Interviewer: The target is a YkuD domain-containing protein from the Parcubacteria group: MLGIAAIKPIGEDAVRVITINETTIVVNDVAPKLPLDGAQVESHTGNGWVVVEKRTDGLYVGGNKVVLYLSRRQQGSKSLNGYELRDEPTRKPVFNANLLDALLENPHLIPEDWKKDGEGYTRHIFFWGTIYRSPGGDPFVYSLFWSDDGWHRGSRFLLDVWNVARPAALRAVPTGRQAS

The starting binder is an antibody Fv: VH: EVQLQESGPSLVKPSQTLSLTCSVTGDSSSEKSWSWIRKFPGNKLEYMGYIDEDGIAFYHPSLKSRISITRDTSKNQYYLQLNSVTTEDTATYYCASYNSAVWGAGTTVTVSS VL: DIVLTQSPATLSVTPGDSVSLSCRASQSISDVLHWYQQKSHESPRLLIKYASRLMSGIPSRFSGSGSGTDFTLSINSVETEDFGMYFCQQLRSLPFTFGGGTKLEIK

In silico complex, binder last:
Amino acid sequence: MLGIAAIKPIGEDAVRVITINETTIVVNDVAPKLPLDGAQVESHTGNGWVVVEKRTDGLYVGGNKVVLYLSRRQQGSKSLNGYELRDEPTRKPVFNANLLDALLENPHLIPEDWKKDGEGYTRHIFFWGTIYRSPGGDPFVYSLFWSDDGWHRGSRFLLDVWNVARPAALRAVPTGRQAS
Amino acid sequence: EVQLQESGPSLVKPSQTLSLTCSVTGDSSSEKSWSWIRKFPGNKLEYMGYIDEDGIAFYHPSLKSRISITRDTSKNQYYLQLNSVTTEDTATYYCASYNSAVWGAGTTVTVSS
Amino acid sequence: DIVLTQSPATLSVTPGDSVSLSCRASQSISDVLHWYQQKSHESPRLLIKYASRLMSGIPSRFSGSGSGTDFTLSINSVETEDFGMYFCQQLRSLPFTFGGGTKLEIK
């Protein structure tokens, strides 16, 4: 298929997020927001307005729990770049940058355990549903991470190292059904 | 603009450890991962490995048992150690950005008794 | 490891000739291939990234094409300063690998 379809981003003034209550927002994930500095959207996967809800056991989007996924190839001293990660079949249920932006605007919805892994290291959580390309031609993905003063947006080029600190936000597969 | 300069010995005896330093100067704020590449006589290039901004290193599988790449972020310096060298390790050694867009000047190391 | 095969190994031309250098990958690397020039006693210089994106400051007589497994570097009207070694590099999968090079020399 033609690699990059023309994707028409929503302007900065368009309504993206509707607050329902303290635990629930609705997010329009159809069209990506343009990044700063003249980057282009290379790919974006969205489904329209989705309900985002914080529950006692985590964050839910469209009724599905968001899980933080690390490929076995990211663990230990394994070598893996972003192109190799993108190609893995298990990465299909990704979330896009519109969810990331909505969480940054509503940080009280972000689960506390997203801040650090079991070893106490900061997680950098990537939203692979939107891939941008810099003016220099480098494709990249945005991330969410916690520092001492709050939640922040990060980014990483596909042509870079993707180690254990860099999980993806994925939709959980329902229990009792085998993935095919 | 970032600049890379290799330093270290030009002659190393077989079985010894080759130790090289890469000094990074200029604006390196956009370049967080650094690599070592060597060019053998006969123009063959080998990507030896890199170290990322978290201090996690990747090593080419053929070198994995002998190589170490480390850093001192306070000095903005990156180090290569290659243990148990043989004459087959004679090469010009370069440091470079992870994506190989920026290269140092290179330093020729001869392994000879 | 992904093997890159460059051909020809040596290309002898007269200044003013137009040339094409080939790089073939042992498996698909999409467009994640860079081209480098290395002259005697110099470091490699990045000419083209992502198969076709010409780096700033590189003359427009250089161009690149290809995707997947077959890649070409073209030089329209070779100039005397273009003689030297040319390498391709794949950056799709670690370990990153280089082709064996093509020597561009005066006929």

With each chain numbered sequentially, where is the site?

Designer: Largely on loops. The heavy chain meets target Arg156 and the stretch from Leu159 to Arg166. The light chain shares target Leu159 and covers Asn81, helical Tyr83 to Asp87, and Gly136 to Pro139. Every structure and binding outcome here comes from computation, not measurement.

Interviewer: The first trial is light-chain Leu94Thr, at a leucine that only grazes target Ser79, Leu80 and Glu84. Could it cost the binder some grip?

Designer: No, the predicted grip tightens. Threonine hydrogen-bonds to target Glu84 through both side chain and backbone, so a small polar residue probably suits that carboxylate better than leucine does. This becomes the baseline, the design we build on.

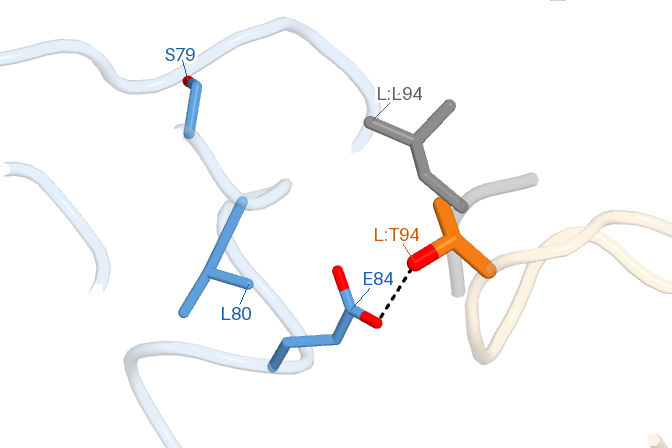
Light-chain Leu94Thr beside target Ser79, Leu80 and Glu84, with the old side chain gray, the new one orange and target residues blue. Only one of the repeated predictions is pictured each time, with dashes for its possible hydrogen bonds; the description keeps to bonds found in a majority of the models.

Interviewer: Next come light-chain Tyr50Phe, Arg92Tyr and Ser93Leu. The tyrosine lies against target Gly137 to Pro139 and hydrogen-bonds to Asp138. The arginine contacts target Tyr83 and forms a salt bridge with Asp87, near Arg86, while the serine brushes Glu84. Does the trio weaken binding?

Designer: Yes, greatly, in the prediction, so the baseline stays. Phenylalanine keeps the packing but loses the hydrogen bond, and the new tyrosine replaces the salt bridge with a hydrogen bond. Leucine rests on target Glu84, which loses its bond to the light-chain Thr94 backbone. Poorer pairing with these three acids may be responsible, though no single substitution can be blamed.

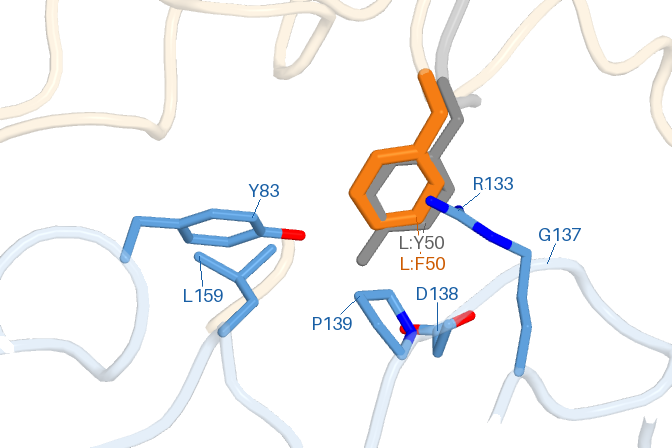
Light-chain Tyr50Phe with target Tyr83, Gly137, Asp138 and Pro139.

Interviewer: Heavy-chain Tyr98 rests on target Leu159, Asp160 and Val161. Would heavy-chain Tyr98Val, together with light-chain Tyr50Leu at the contact with target Asp138, bind better or worse than the baseline?

Designer: Worse, as modelled, and both are dropped. Valine hardly reaches the target, while leucine touches target Tyr83 and Pro139 but cannot bond to Asp138. Light-chain Arg53 gains a salt bridge with target Glu42, which apparently cannot make up for losing both tyrosines.

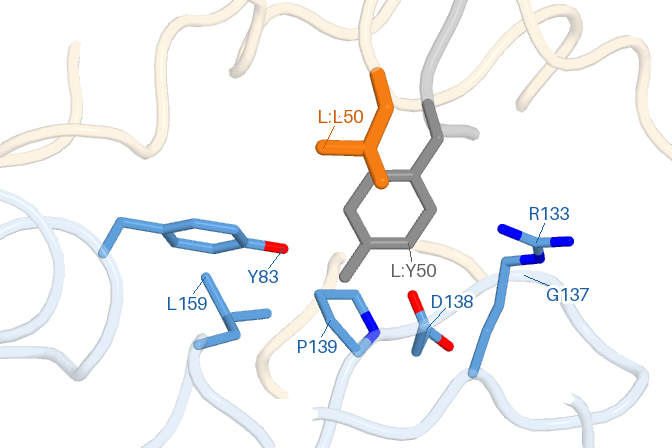
Light-chain Tyr50Leu with target Tyr83, Gly137, Asp138 and Pro139.

Interviewer: Light-chain Lys49 pairs with target Asp138 and bonds to the Gly136 backbone. Light-chain Leu91 touches target Leu159, and its backbone bonds to Asn81. Are Lys49Asp and Leu91Pro together likely to make the binder stickier?

Designer: No, it is predicted to be far less sticky, and the baseline stands. No reliable pose emerges, so the new contacts are unknown. Aspartate might repel target Asp138, and proline might distort its own loop, but both ideas are conjecture.

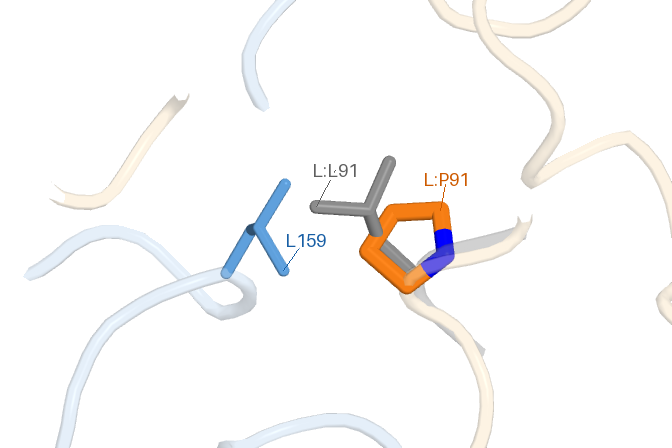
Light-chain Leu91Pro, overlaid on the baseline pose, near target Leu159.

Interviewer: Heavy-chain Ile56 touches target Ser77, and light-chain Arg53 touches target Gly137. If we swap in Ile56Tyr and Arg53Tyr, does the binder hold on any differently?

Designer: Yes, it is expected to hold on better, and both join the baseline. Heavy-chain Tyr56 spreads over target Gly76, Ser77 and Asn163, and light-chain Tyr53 covers target Gly136 and Gly137. Heavy-chain Tyr50 also gains a hydrogen bond to target Ser79. Flat rings plausibly fit these stretches of small residues, although their separate contributions are unknown.

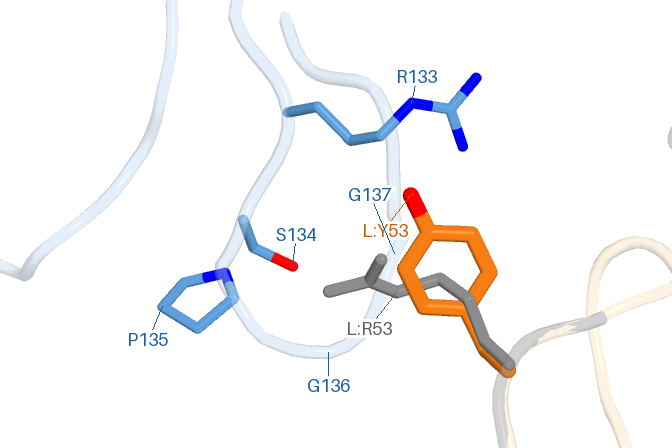
Light-chain Arg53Tyr along target Arg133 to Gly137.

Interviewer: Heavy-chain Gly55 has no lasting contact with the target. Could Gly55Asp cost some grip?

Designer: No, the computed grip stays about as before. Aspartate finds no steady partner either, which probably explains the indifference. The baseline keeps glycine.

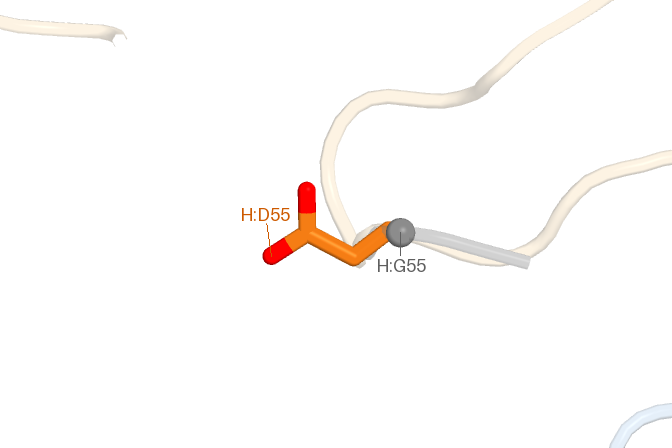
Heavy-chain Gly55Asp, with no target residue close enough to draw.

Interviewer: Light-chain Ser93 now sits against target Glu84. Does Ser93Arg weaken binding?

Designer: No, predicted binding looks unaffected. Arginine touches the same glutamate without forming a salt bridge, so a nearby opposite charge does not guarantee a gain. Serine stays.

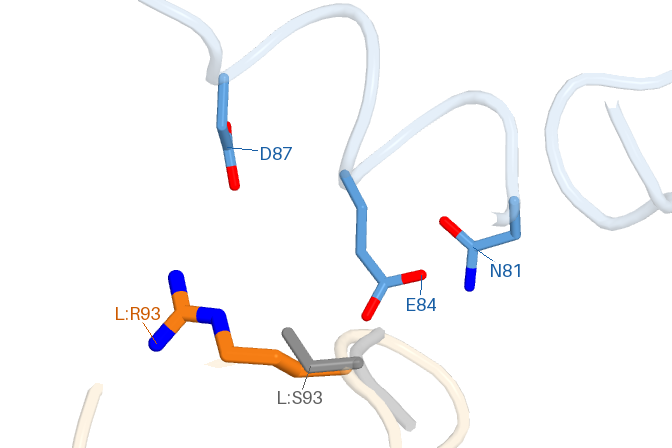
Light-chain Ser93Arg with target Asn81, Glu84 and Asp87.

Interviewer: This trial combines heavy-chain Asp52Ser and Ala57Thr with light-chain Phe96Tyr. The aspartate touches target Val161 and hydrogen-bonds to Asn163, the alanine skims target Ser77, and the phenylalanine just reaches target Asn81. Would the variant bind better or worse?

Designer: Better than the baseline, by prediction, and all three carry forward. Light-chain Tyr96 hydrogen-bonds to target Asn81, which loses its bond to the light-chain Leu91 backbone. Serine keeps only the contact with target Val161, and threonine has no steady partner. Heavy-chain Tyr56 extends onto target Lys78 and Ser79, while heavy-chain Glu53 loses a salt bridge with target Arg166. The new hydroxyl bond and wider packing may outweigh the losses, but the credit belongs to the set.

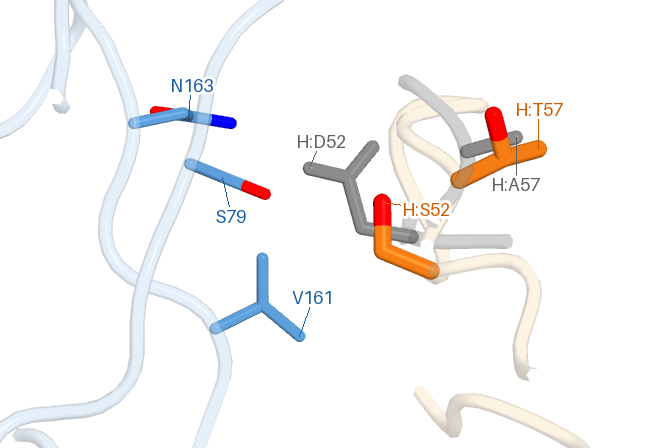
Heavy-chain Asp52Ser and Ala57Thr with target Ser79, Val161 and Asn163.

Interviewer: Is light-chain Tyr96Pro, at that hydrogen bond to target Asn81, likely to make the binder stickier?

Designer: No, the prediction is less sticky, so tyrosine remains. Proline makes no stable contact, and heavy-chain Tyr56 withdraws from target Lys78 and Ser79. The light-chain Leu91 backbone regains its bond to target Asn81, seemingly without compensating.

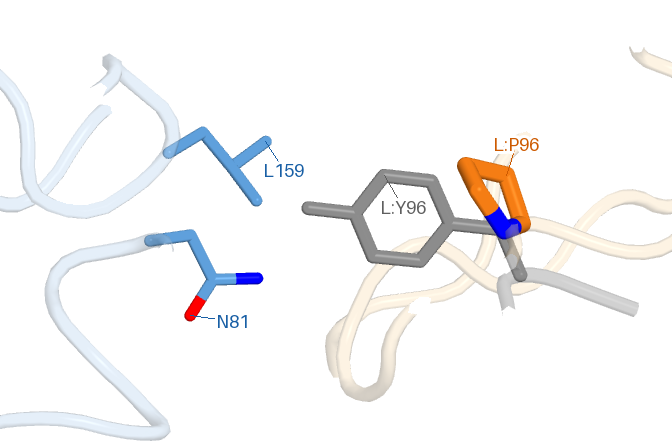
Light-chain Tyr96Pro with target Asn81 and Leu159.

Interviewer: Light-chain Leu91 leans on target Leu159. With Leu91Val, does the binder hold on any differently?

Designer: Yes, it loses some hold in the model, and we keep leucine. Valine still touches target Leu159 and adds a backbone bond to Asn81. However, heavy-chain Tyr98 loses target Val161, and heavy-chain Tyr56 loses target Lys78. The shorter side chain may change how the whole Fv sits.

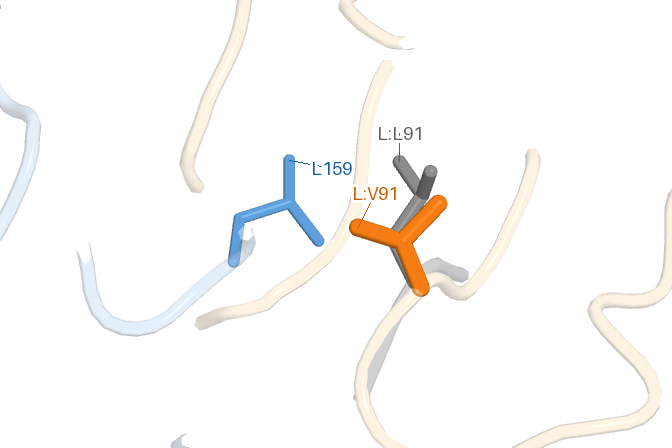
Light-chain Leu91Val beside target Leu159.

Interviewer: Light-chain Val32 lies against target Tyr83. Could Val32Phe, combined with light-chain Tyr96Leu at the bond to target Asn81, cost some grip?

Designer: Yes, the modelled grip loosens sharply, and neither is kept. Phenylalanine still meets target Tyr83, but leucine has no steady contact, and heavy-chain Tyr56 again leaves target Lys78 and Ser79. The missing hydrogen bond probably matters. Phenylalanine's bulk may too, but it is not tested alone.

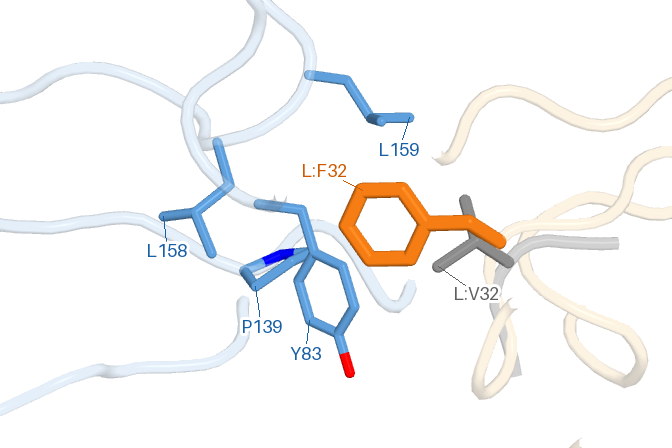
Light-chain Val32Phe with target Tyr83, Pro139, Leu158 and Leu159.

Interviewer: Light-chain Tyr96Lys exchanges the partner of target Asn81 for another hydrogen-bond donor. Does it weaken binding?

Designer: Yes, it is predicted to, so the baseline is unchanged. Lysine never settles against the target. Together with proline and leucine, this suggests that the position needs a donor held in place, as on tyrosine's rigid ring.

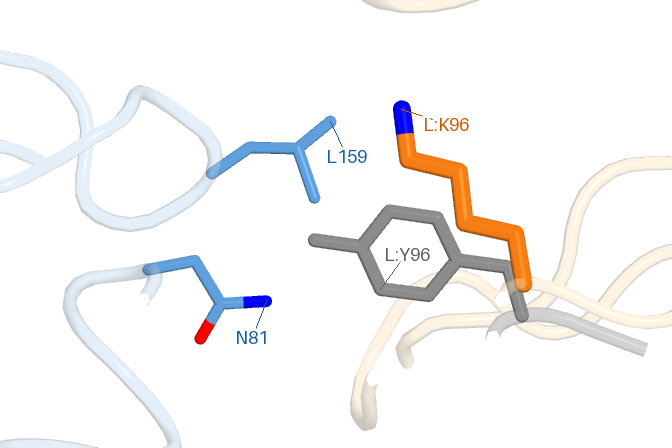
Light-chain Tyr96Lys with target Asn81 and Leu159.

Interviewer: Would light-chain Val32Pro, at the contact with target Tyr83, bind better or worse than the baseline?

Designer: Neither; it is computed to be about the same, and valine stays. Proline preserves the contact. Target Tyr83 gains a hydrogen bond from light-chain Asp31, while light-chain Thr94 loses its side-chain bond to target Glu84, so the changes may cancel.

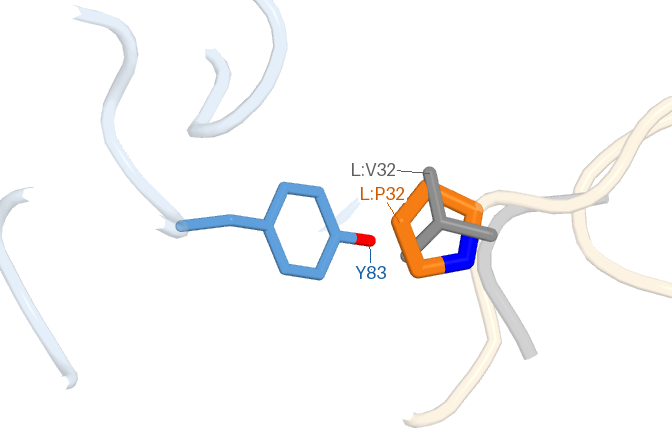
Light-chain Val32Pro beside target Tyr83.

Interviewer: Heavy-chain Glu53 forms a salt bridge with target Arg156 but lies near the like-charged Asp160. Is Glu53Tyr likely to make the binder stickier?

Designer: No, it is expected to be much less sticky, so glutamate remains. Tyrosine rests on target Arg156 and hydrogen-bonds to it and to Arg166, but the salt bridge is gone. A negative charge near these arginines appears to be worth more than relieving the repulsion.

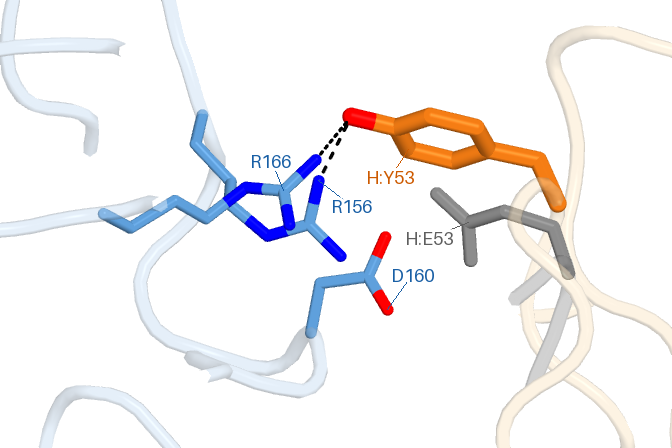
Heavy-chain Glu53Tyr with target Arg156, Asp160 and Arg166.

Interviewer: Which design comes out best overall?

Designer: The one carrying heavy-chain Asp52Ser, Ile56Tyr and Ala57Thr with light-chain Arg53Tyr, Leu94Thr and Phe96Tyr. It is predicted to bind far better than the start, with a confidently modelled interface: VH: EVQLQESGPSLVKPSQTLSLTCSVTGDSSSEKSWSWIRKFPGNKLEYMGYISEDGYTFYHPSLKSRISITRDTSKNQYYLQLNSVTTEDTATYYCASYNSAVWGAGTTVTVSS VL: DIVLTQSPATLSVTPGDSVSLSCRASQSISDVLHWYQQKSHESPRLLIKYASYLMSGIPSRFSGSGSGTDFTLSINSVETEDFGMYFCQQLRSTPYTFGGGTKLEIK

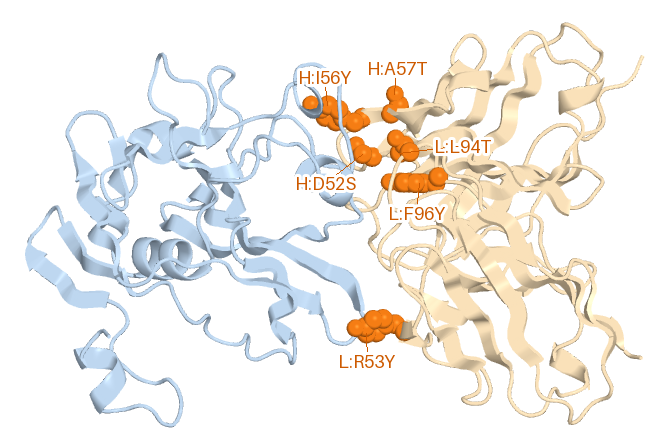
The final complex, with the target pale blue, the binder pale orange and side chains that differ from the start as orange spheres.

Interviewer: So what does this target want from a binder?

Designer: The predictions favor an acid at heavy-chain 53 for target Arg156, leucine at light-chain 91 for target Leu159, threonine at light-chain 94 for target Glu84, and tyrosine at light-chain 96 for target Asn81. Single substitutions support each of these.

Less certainly, combined substitutions favor tyrosines at heavy-chain 56 and light-chain 53 over the target's small residues, and at heavy-chain 98 over target Leu159 to Val161. They also favor keeping light-chain Lys49 and Tyr50 for target Asp138, and light-chain Arg92 for target Asp87.

The predictions argue against removing those charge partners, shortening light-chain Leu91 or giving up the ring of light-chain Tyr96. Added charge that finds no salt bridge, as at heavy-chain 55 or light-chain 93, is expected to gain little.